# Fitting a nanobody to a bacterial P-II protein

A surface that mixes small, nonpolar residues with charged ones poses a double problem. A binder must cover the nonpolar patches closely, yet give every polar group it buries a partner to replace water. The target here, the bacterial putative nitrogen regulatory protein P-II glnB-like protein 1, presented such a surface across two helices and nearby loops.

Target sequence: MKLIRAIVRSEKEPQVLKSLESGGFYAMTKFPVVGRGQQQGIQVGDVSYDTLSKLEFLVVVSDTDLAAVVQCIEEAAYTGHPGDGKIFIQEVLSSHTIRTGAEEHGE

Starting nanobody (VHH): EVQLVESGGGLVQPGGSLTLSCAASGFTFSSYAMAWYRQAPGKKRELVAFITTDGRPYYMDSVKGRFTISRDNAKNSVYLQMNSLRAEDTAVYYCAARDPGSLYPSWGQGTLVTVSS

Predicted complex (target, then binder):
């Protein structure tokens, strides 16, 4: 199992959700984040911002589905400009289903 | 309930072409993303291509430009057109249905493709 942490532009939320849904990957968690990339923020008029608002998606997938989910997110979030975001992939040792007590291990 | 039956595998020379078919039953086909995976001897099963419920295709870099995935919802079928075949394409090819409510896809039994001179 892998955990995908995808940080994308907040305005790309509808496209990422639609892409995950049409790819068959309904289960996800999302939450707003603020971050600072290597650019040290942005300027809007006379105002300078140290951080940028983004959206993070968490998706747990099987190893066999990892490439498919990454492609769905990448295509949906892409603009070609700096600040499109980043996808982090982490190992998941196990998961536990609260309702049933079922356990799944690292595959 | 989900049933996937692959066909069209065989022996082909390098540079040749082959079309794989997958007949699906036991579910609402148009609501499932469909995929082709392959497994060479001693290797892990790997994604080749997949197609979303709304018909958008995706390909791994190793097959991009050579393979084409398509679906026909009226026939409950997904296809893989394989062109410019190479020896490294030799594998068992599996059709897969992506159930939105499951962590794991449903698999067919596979069809063997051998690319040999």
């Amino acid at each position: 199992m892998k955990l995908i942490r995808a940080i994308v532009r907040s305005e790309k939320e509808p496209q990422v959700l639609k892409s995950l849904e049409s790819g068959g990957f309904y289960a996800m968690t999302k939450f707003p984040v603020v971050g600072r990339g290597q650019q040290q923020g942005i300027q809007v008029g006379d105002v300078s911002y140290d951080t940028l608002s983004k959206l993070e998606f968490l998706v747990v997938v099987s190893d066999t589905d990892l490439a498919a989910v990454v492609q769905c997110i990448e295509e949906a979030a892409y603009t070609g400009h700096p600040g499109d975001g980043k996808i982090f992939i982490q190992e998941v040792l196990s998961s536990h289903t609260i309702r049933t007590g079922a356990e799944e291990h690292g595959e | 309930e989900v049933q996937l039956v692959e066909s069209g595998g065989g022996l082909v020379q390098p540079g040749g072409s082959l079309t794989l078919s997958c007949a699906a039953s036991g579910f609402t086909f148009s609501s499932y993303a469909m995929a082709w995976y392959r497994q060479a001897p001693g290797k892990k099963r790997e994604l080749v291509a997949f197609i979303t419920t709304d018909g958008r295709p995706y390909y791994m870099d190793s097959v991009k430009g050579r393979f084409t995935i398509s679906r026909d919802n009226a026939k409950n079928s997904v296809y893989l057109q394989m062109n410019s075949l190479r020896a490294e394409d030799t594998a068992v090819y599996y059709c897969a249905a992506r159930d939105p409510g499951s962590l794991y896809p449903s698999w067919g039994q596979g069809t063997l493709v051998t690319v040999s001179s």

Residues were numbered sequentially along each chain, without an antibody numbering scheme. Nothing was measured in the laboratory: structures and outcomes alike were computed predictions. At each step, a script made one or more replacements in the working design, the best one so far.

## CDR2 and the target's helices

Step 1 concerned Phe50Pro, in the binder's second complementarity-determining region (CDR2). It was predicted to hurt binding. The phenyl ring had rested against the target's Ala68 and Cys72, whereas the variant could not be placed with confidence. Proline probably could not cover that patch from the same position, and Phe50 was retained.

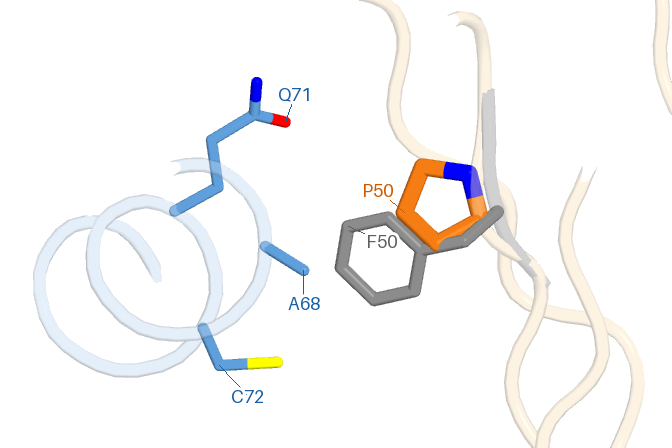
Phe50Pro laid onto the earlier pose, with the old side chain gray, the new one orange and target Ala68, Gln71 and Cys72 blue. The close-ups each come from a single predicted structure, whose polar contacts are dashed; some don't hold up in repeat predictions, and the text doesn't count them.

After Gly55Asp in step 2, the binder was predicted to bind more tightly. Neither residue at this CDR2 position made steady contact with the target, so contacts did not explain the gain. The variant became the working design.

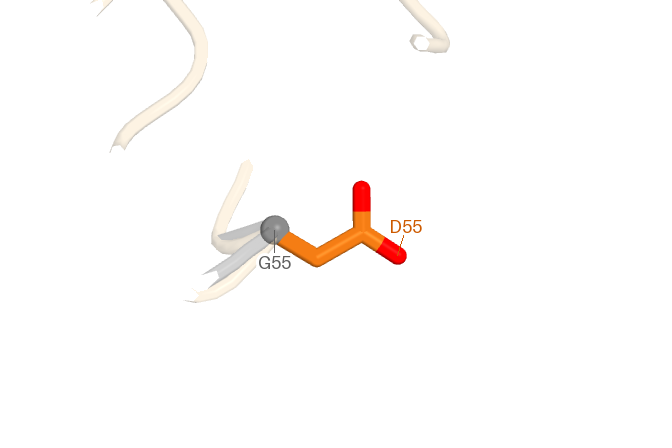
Gly55Asp, with no target residue close enough to be drawn.

By the model's reckoning, repeating Phe50Pro in step 3 gave a far weaker binder than the new working design. The ring's contacts with target Ala68 and Cys72 again gave way to an uncertain pose. Binder Asp55 had not made this replacement tolerable.

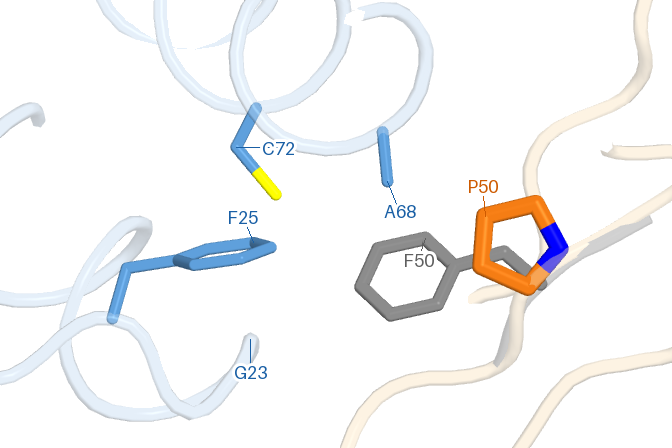
Phe50Pro laid onto the earlier pose, beside target Gly23, Phe25, Ala68 and Cys72.

Step 4, Tyr58Trp: a far worse predicted binder. This CDR2 tyrosine had lain against target Gln71 and Glu75, hydrogen bonding to the latter. Tryptophan instead touched target Ala68 and bonded to Gln71. Binder Tyr104 gained a bond to the target's Glu107 backbone, but framework Tyr37 lost its bond to the target's Thr64 backbone, and framework Leu47 and Met60 left target Ala67. The larger ring seemingly disturbed the wider fit.

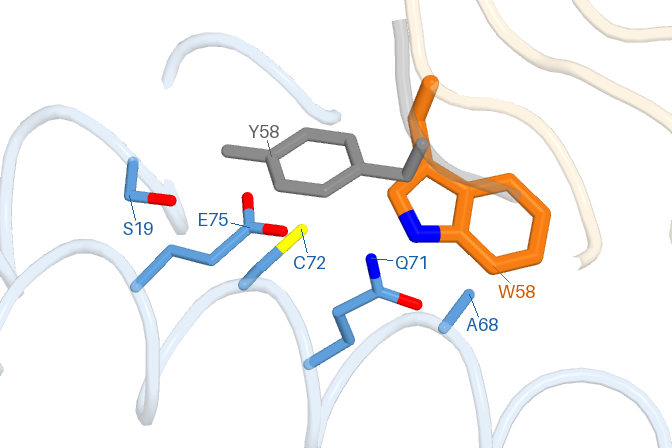
Tyr58Trp among target Ala68, Gln71, Cys72 and Glu75.

Step 5 turned to Tyr58Asn, which greatly hurt predicted binding. The short amide only grazed target Gln71 and Glu75. Binder Arg56 lost its salt bridge to that glutamate, and binder Tyr37 and Leu47 suffered the same losses as before. Hydrogen-bonding capacity apparently could not substitute for a well-fitted ring, and Tyr58 stayed.

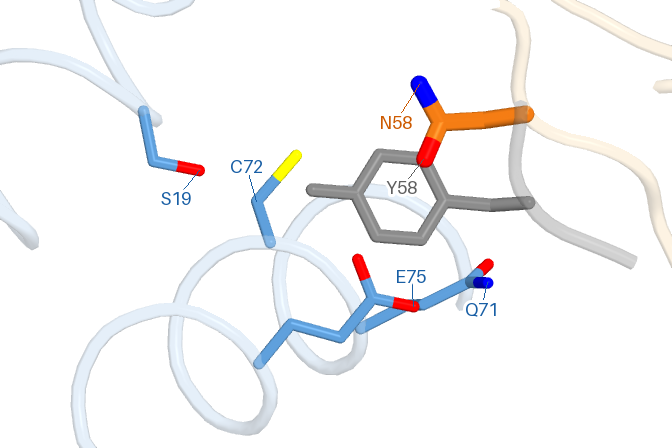
Tyr58Asn near target Ser19, Gln71, Cys72 and Glu75.

## Across the three binding loops

After Ala33Gln, Thr52Leu, Tyr58Thr and Pro105Lys in step 6, the binder was expected to bind far more loosely. Binder Ala33, in CDR1, had touched target Gly23, and binder Thr52 had touched target Ser22. Both grew larger, while the ring at position 58 disappeared and a lysine replaced the CDR3 proline near target Asp65. No reliable pose emerged, and no single replacement could be blamed.

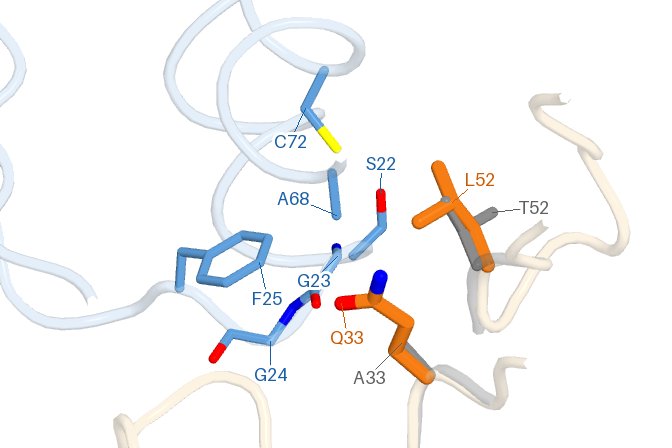
Ala33Gln and Thr52Leu laid onto the earlier pose, near target Ser22, Gly23, Gly24 and Phe25.

By the model's reckoning, step 7's combination of Phe50Met, Thr52Lys, Tyr58Pro and Pro105Tyr was a weaker binder than the working design. Met50 still covered target Ala68 and Cys72. Lys52 formed a hydrogen bond to target Ser19 and a salt bridge to Glu75, and Tyr105 bonded to target Asp65. However, Pro58 scarcely reached the target, and binder Arg56 and Tyr37 lost their links to those same two acids. The new polar contacts may largely have displaced old ones.

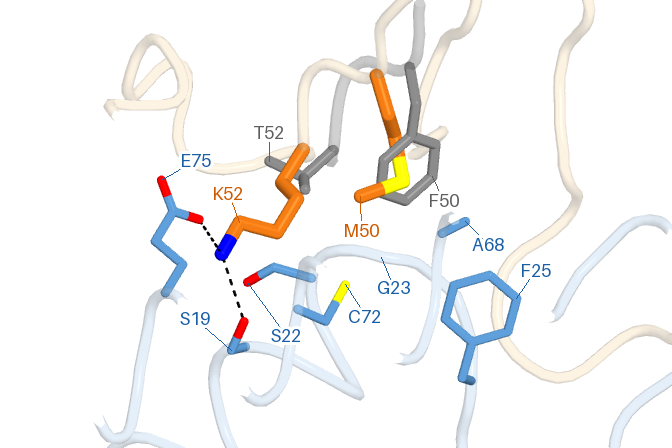
Thr52Lys and Phe50Met with target Ser19, Ser22, Ala68, Cys72 and Glu75.

Step 8, Ser31Asn, Asp54Gly, Asp99Ser and Pro100Ala: a worse binder in the prediction. Position 31 in CDR1 still had no steady contact, and position 54 in CDR2 lost a faint one with target Ser22. In CDR3, Ser99 brushed target Gly24, and Ala100 settled against target Tyr26. These modest changes did not explain the decline.

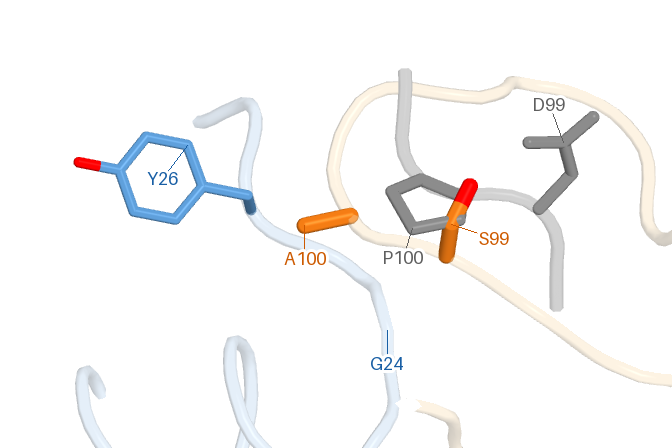
Pro100Ala and Asp99Ser beside target Gly24 and Tyr26.

Step 9 brought Phe50Ile, Thr53Tyr, Asp54His and Pro105Arg. Together they severely hurt predicted binding. Binder Phe50 had covered the target's nonpolar patch, and Thr53 had shared a backbone hydrogen bond with target Ser22, while the other two positions made only glancing contacts. The variant had no dependable pose, leaving the cause unresolved. None of these combinations was carried forward.

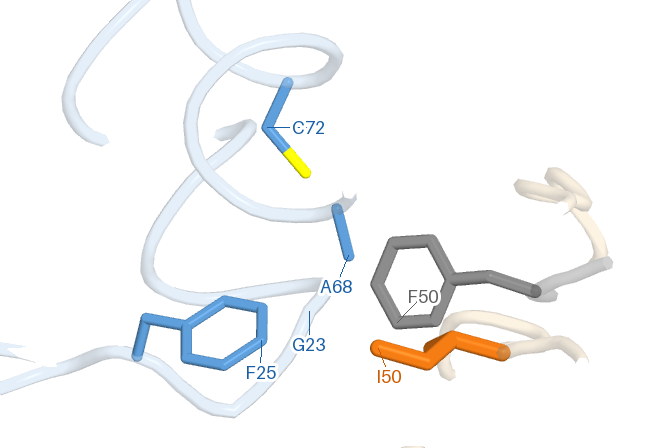
Phe50Ile with target Gly23, Phe25, Ala68 and Cys72.

## The base of CDR3

After Arg98His in step 10, the modelled binder bound far more loosely. Arginine had stretched along target Gly24 and Phe25 and formed a salt bridge with Asp65. Histidine, shorter and mostly neutral, probably supplied neither the reach nor the charge, and the pose became uncertain.

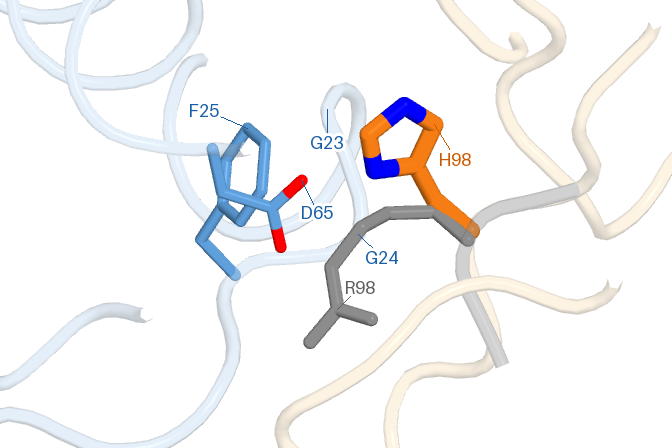
Arg98His near target Gly23, Gly24, Phe25 and Asp65.

By the model's reckoning, the Arg98Tyr variant of step 11 was far weaker than the working design. The nanobody adopted a different pose, with Tyr98 against target Ala67. A large neutral ring seemed a poor substitute for a flexible, charged hydrogen-bond donor, and Arg98 remained.

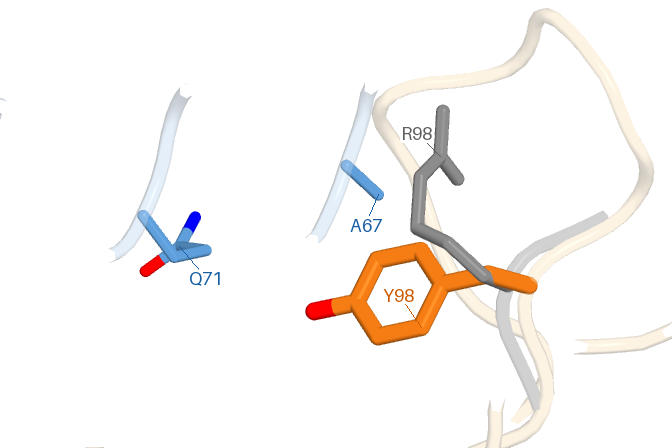
Arg98Tyr with target Ala67 and Gln71, the old binder laid onto the new pose.

## The helix faces and the adjoining loop

Step 12, Tyr58Phe: a better predicted binder. The ring still lay against target Gln71 and Glu75, although the hydroxyl's hydrogen bond was gone, and binder Arg56 gained a bond to target Ser22. Set beside tryptophan and asparagine, this suggested that ring size and shape mattered most here. A hydroxyl's bond does not always repay the cost of shedding water. Phe58 joined Asp55 in the working design.

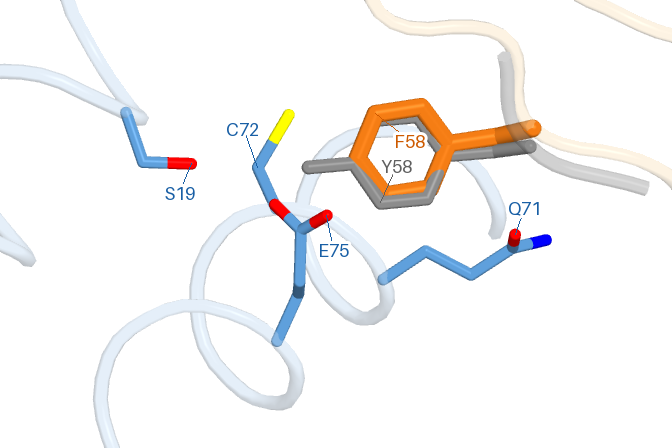
Tyr58Phe beside target Ser19, Gln71, Cys72 and Glu75.

Step 13 took up Pro100Ala alone. It sharply hurt predicted binding. Proline had by now been resting on target Gly24, whereas alanine only skimmed Gly24 and Tyr26. Binder Tyr59 gained a backbone bond to target Gln71, while binder Tyr37 lost its bond to target Thr64. Proline's rigidity may have helped to shape CDR3, consistent with the decline in step 8, and it was kept.

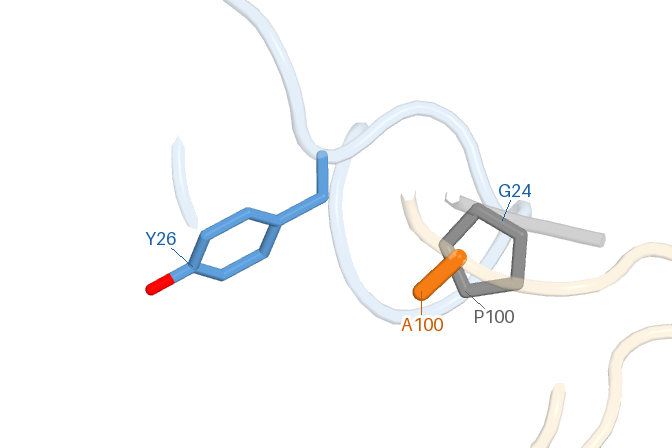
Pro100Ala near target Gly24 and Tyr26.

After Thr52Asn in step 14, the binder was predicted to bind more loosely. Asparagine touched target Ser22 as threonine had, but binder Arg56 lost its hydrogen bond to that serine. The amide may have unsettled its neighbors, at a cost not offset by a new backbone bond from binder Tyr59 to target Gln71.

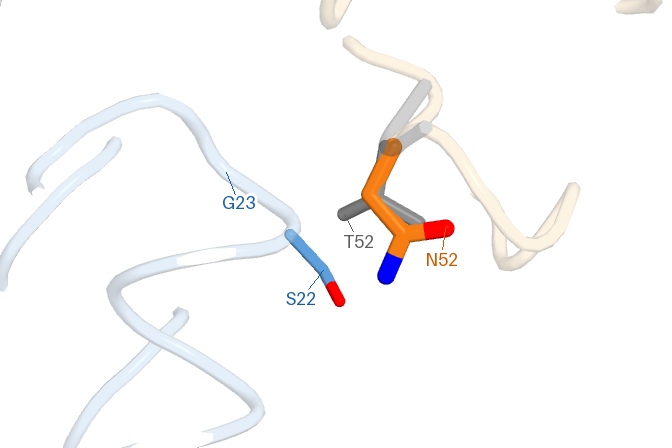
Thr52Asn beside target Ser22 and Gly23.

By the model's reckoning, the Arg98Met variant of step 15 was a far weaker binder. Arginine's contacts with target Gly24, Phe25 and Asp65 gave way to an unreliable pose. Methionine is also long and flexible, so the charged, hydrogen-bonding guanidinium tip seemed to be what all three substitutes lacked. The working design was unchanged.

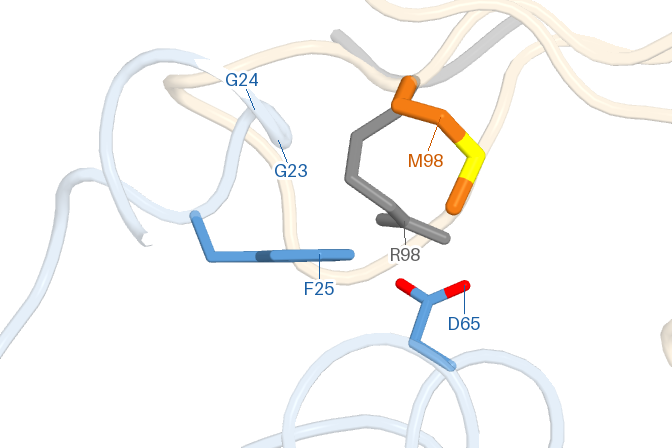
Arg98Met with target Gly23, Gly24, Phe25 and Asp65.

Step 16, Ala33Ile, Phe50Pro, Thr52Asn and Arg56Asp: a better predicted binder, and the new working design. The pose shifted. Ile33 met target Gly24 and Tyr26, where alanine had touched Gly23. Pro50 rested on target Gly23, away from the helix that phenylalanine had covered, while binder Phe58 extended its contacts to target Gly23 and Cys72. Asn52 left target Ser22 to bond with the Glu21 backbone, and Asp56 paired with target Lys18, where arginine had paired with Glu75.

The shift cost the hydrogen bonds from binder Tyr37 and Thr53 to the target's backbone, along with binder Leu47's contact with target Ala67. Phe50Pro and Thr52Asn had each been unfavorable alone, so their acceptance probably depended on the new neighbors and pose. No single replacement could claim the gain.

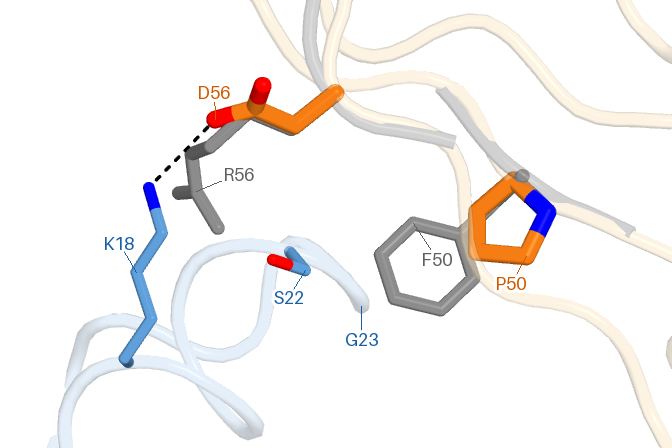
Arg56Asp and Phe50Pro with target Lys18, Ser22 and Gly23, the old binder laid onto the new pose.

## The whole interface

The best design carried Ala33Ile, Phe50Pro, Thr52Asn, Gly55Asp, Arg56Asp and Tyr58Phe. Its interface was modelled with confidence, and its predicted binding was far better than that of the start.

Final sequence: EVQLVESGGGLVQPGGSLTLSCAASGFTFSSYIMAWYRQAPGKKRELVAPINTDDDPFYMDSVKGRFTISRDNAKNSVYLQMNSLRAEDTAVYYCAARDPGSLYPSWGQGTLVTVSS

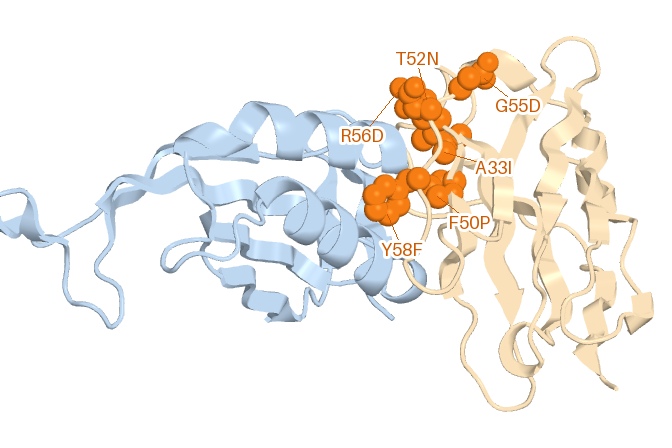
The final complex, with the target pale blue, the binder pale orange and the side chains that differ from the start as orange spheres.

The predictions favored a binder with a phenyl ring at position 58 against the target's Gln71 to Glu75 stretch, and with Arg98 and Pro100 beside the target's Gly24 to Tyr26 loop. In the final pose Arg98 bonded to the target's Gly24 backbone, so its value probably went beyond its earlier salt bridge. The framework contributed Tyr37 at target Asp65, nonpolar Leu47 and Met60 at target Ala68, and Lys64 opposite target Glu75. In CDR3, Leu103 covered target Met1, Val60 and Val61.

The predictions also favored aspartate at binder position 55, for reasons the contacts did not reveal, and favored nonpolar Ile33 and Pro50, hydrogen-bonding Asn52 and acidic Asp56 as a set. They disfavored replacing Arg98 or Pro100, putting a bulkier ring or a short amide at position 58, and introducing Pro50 or Asn52 alone.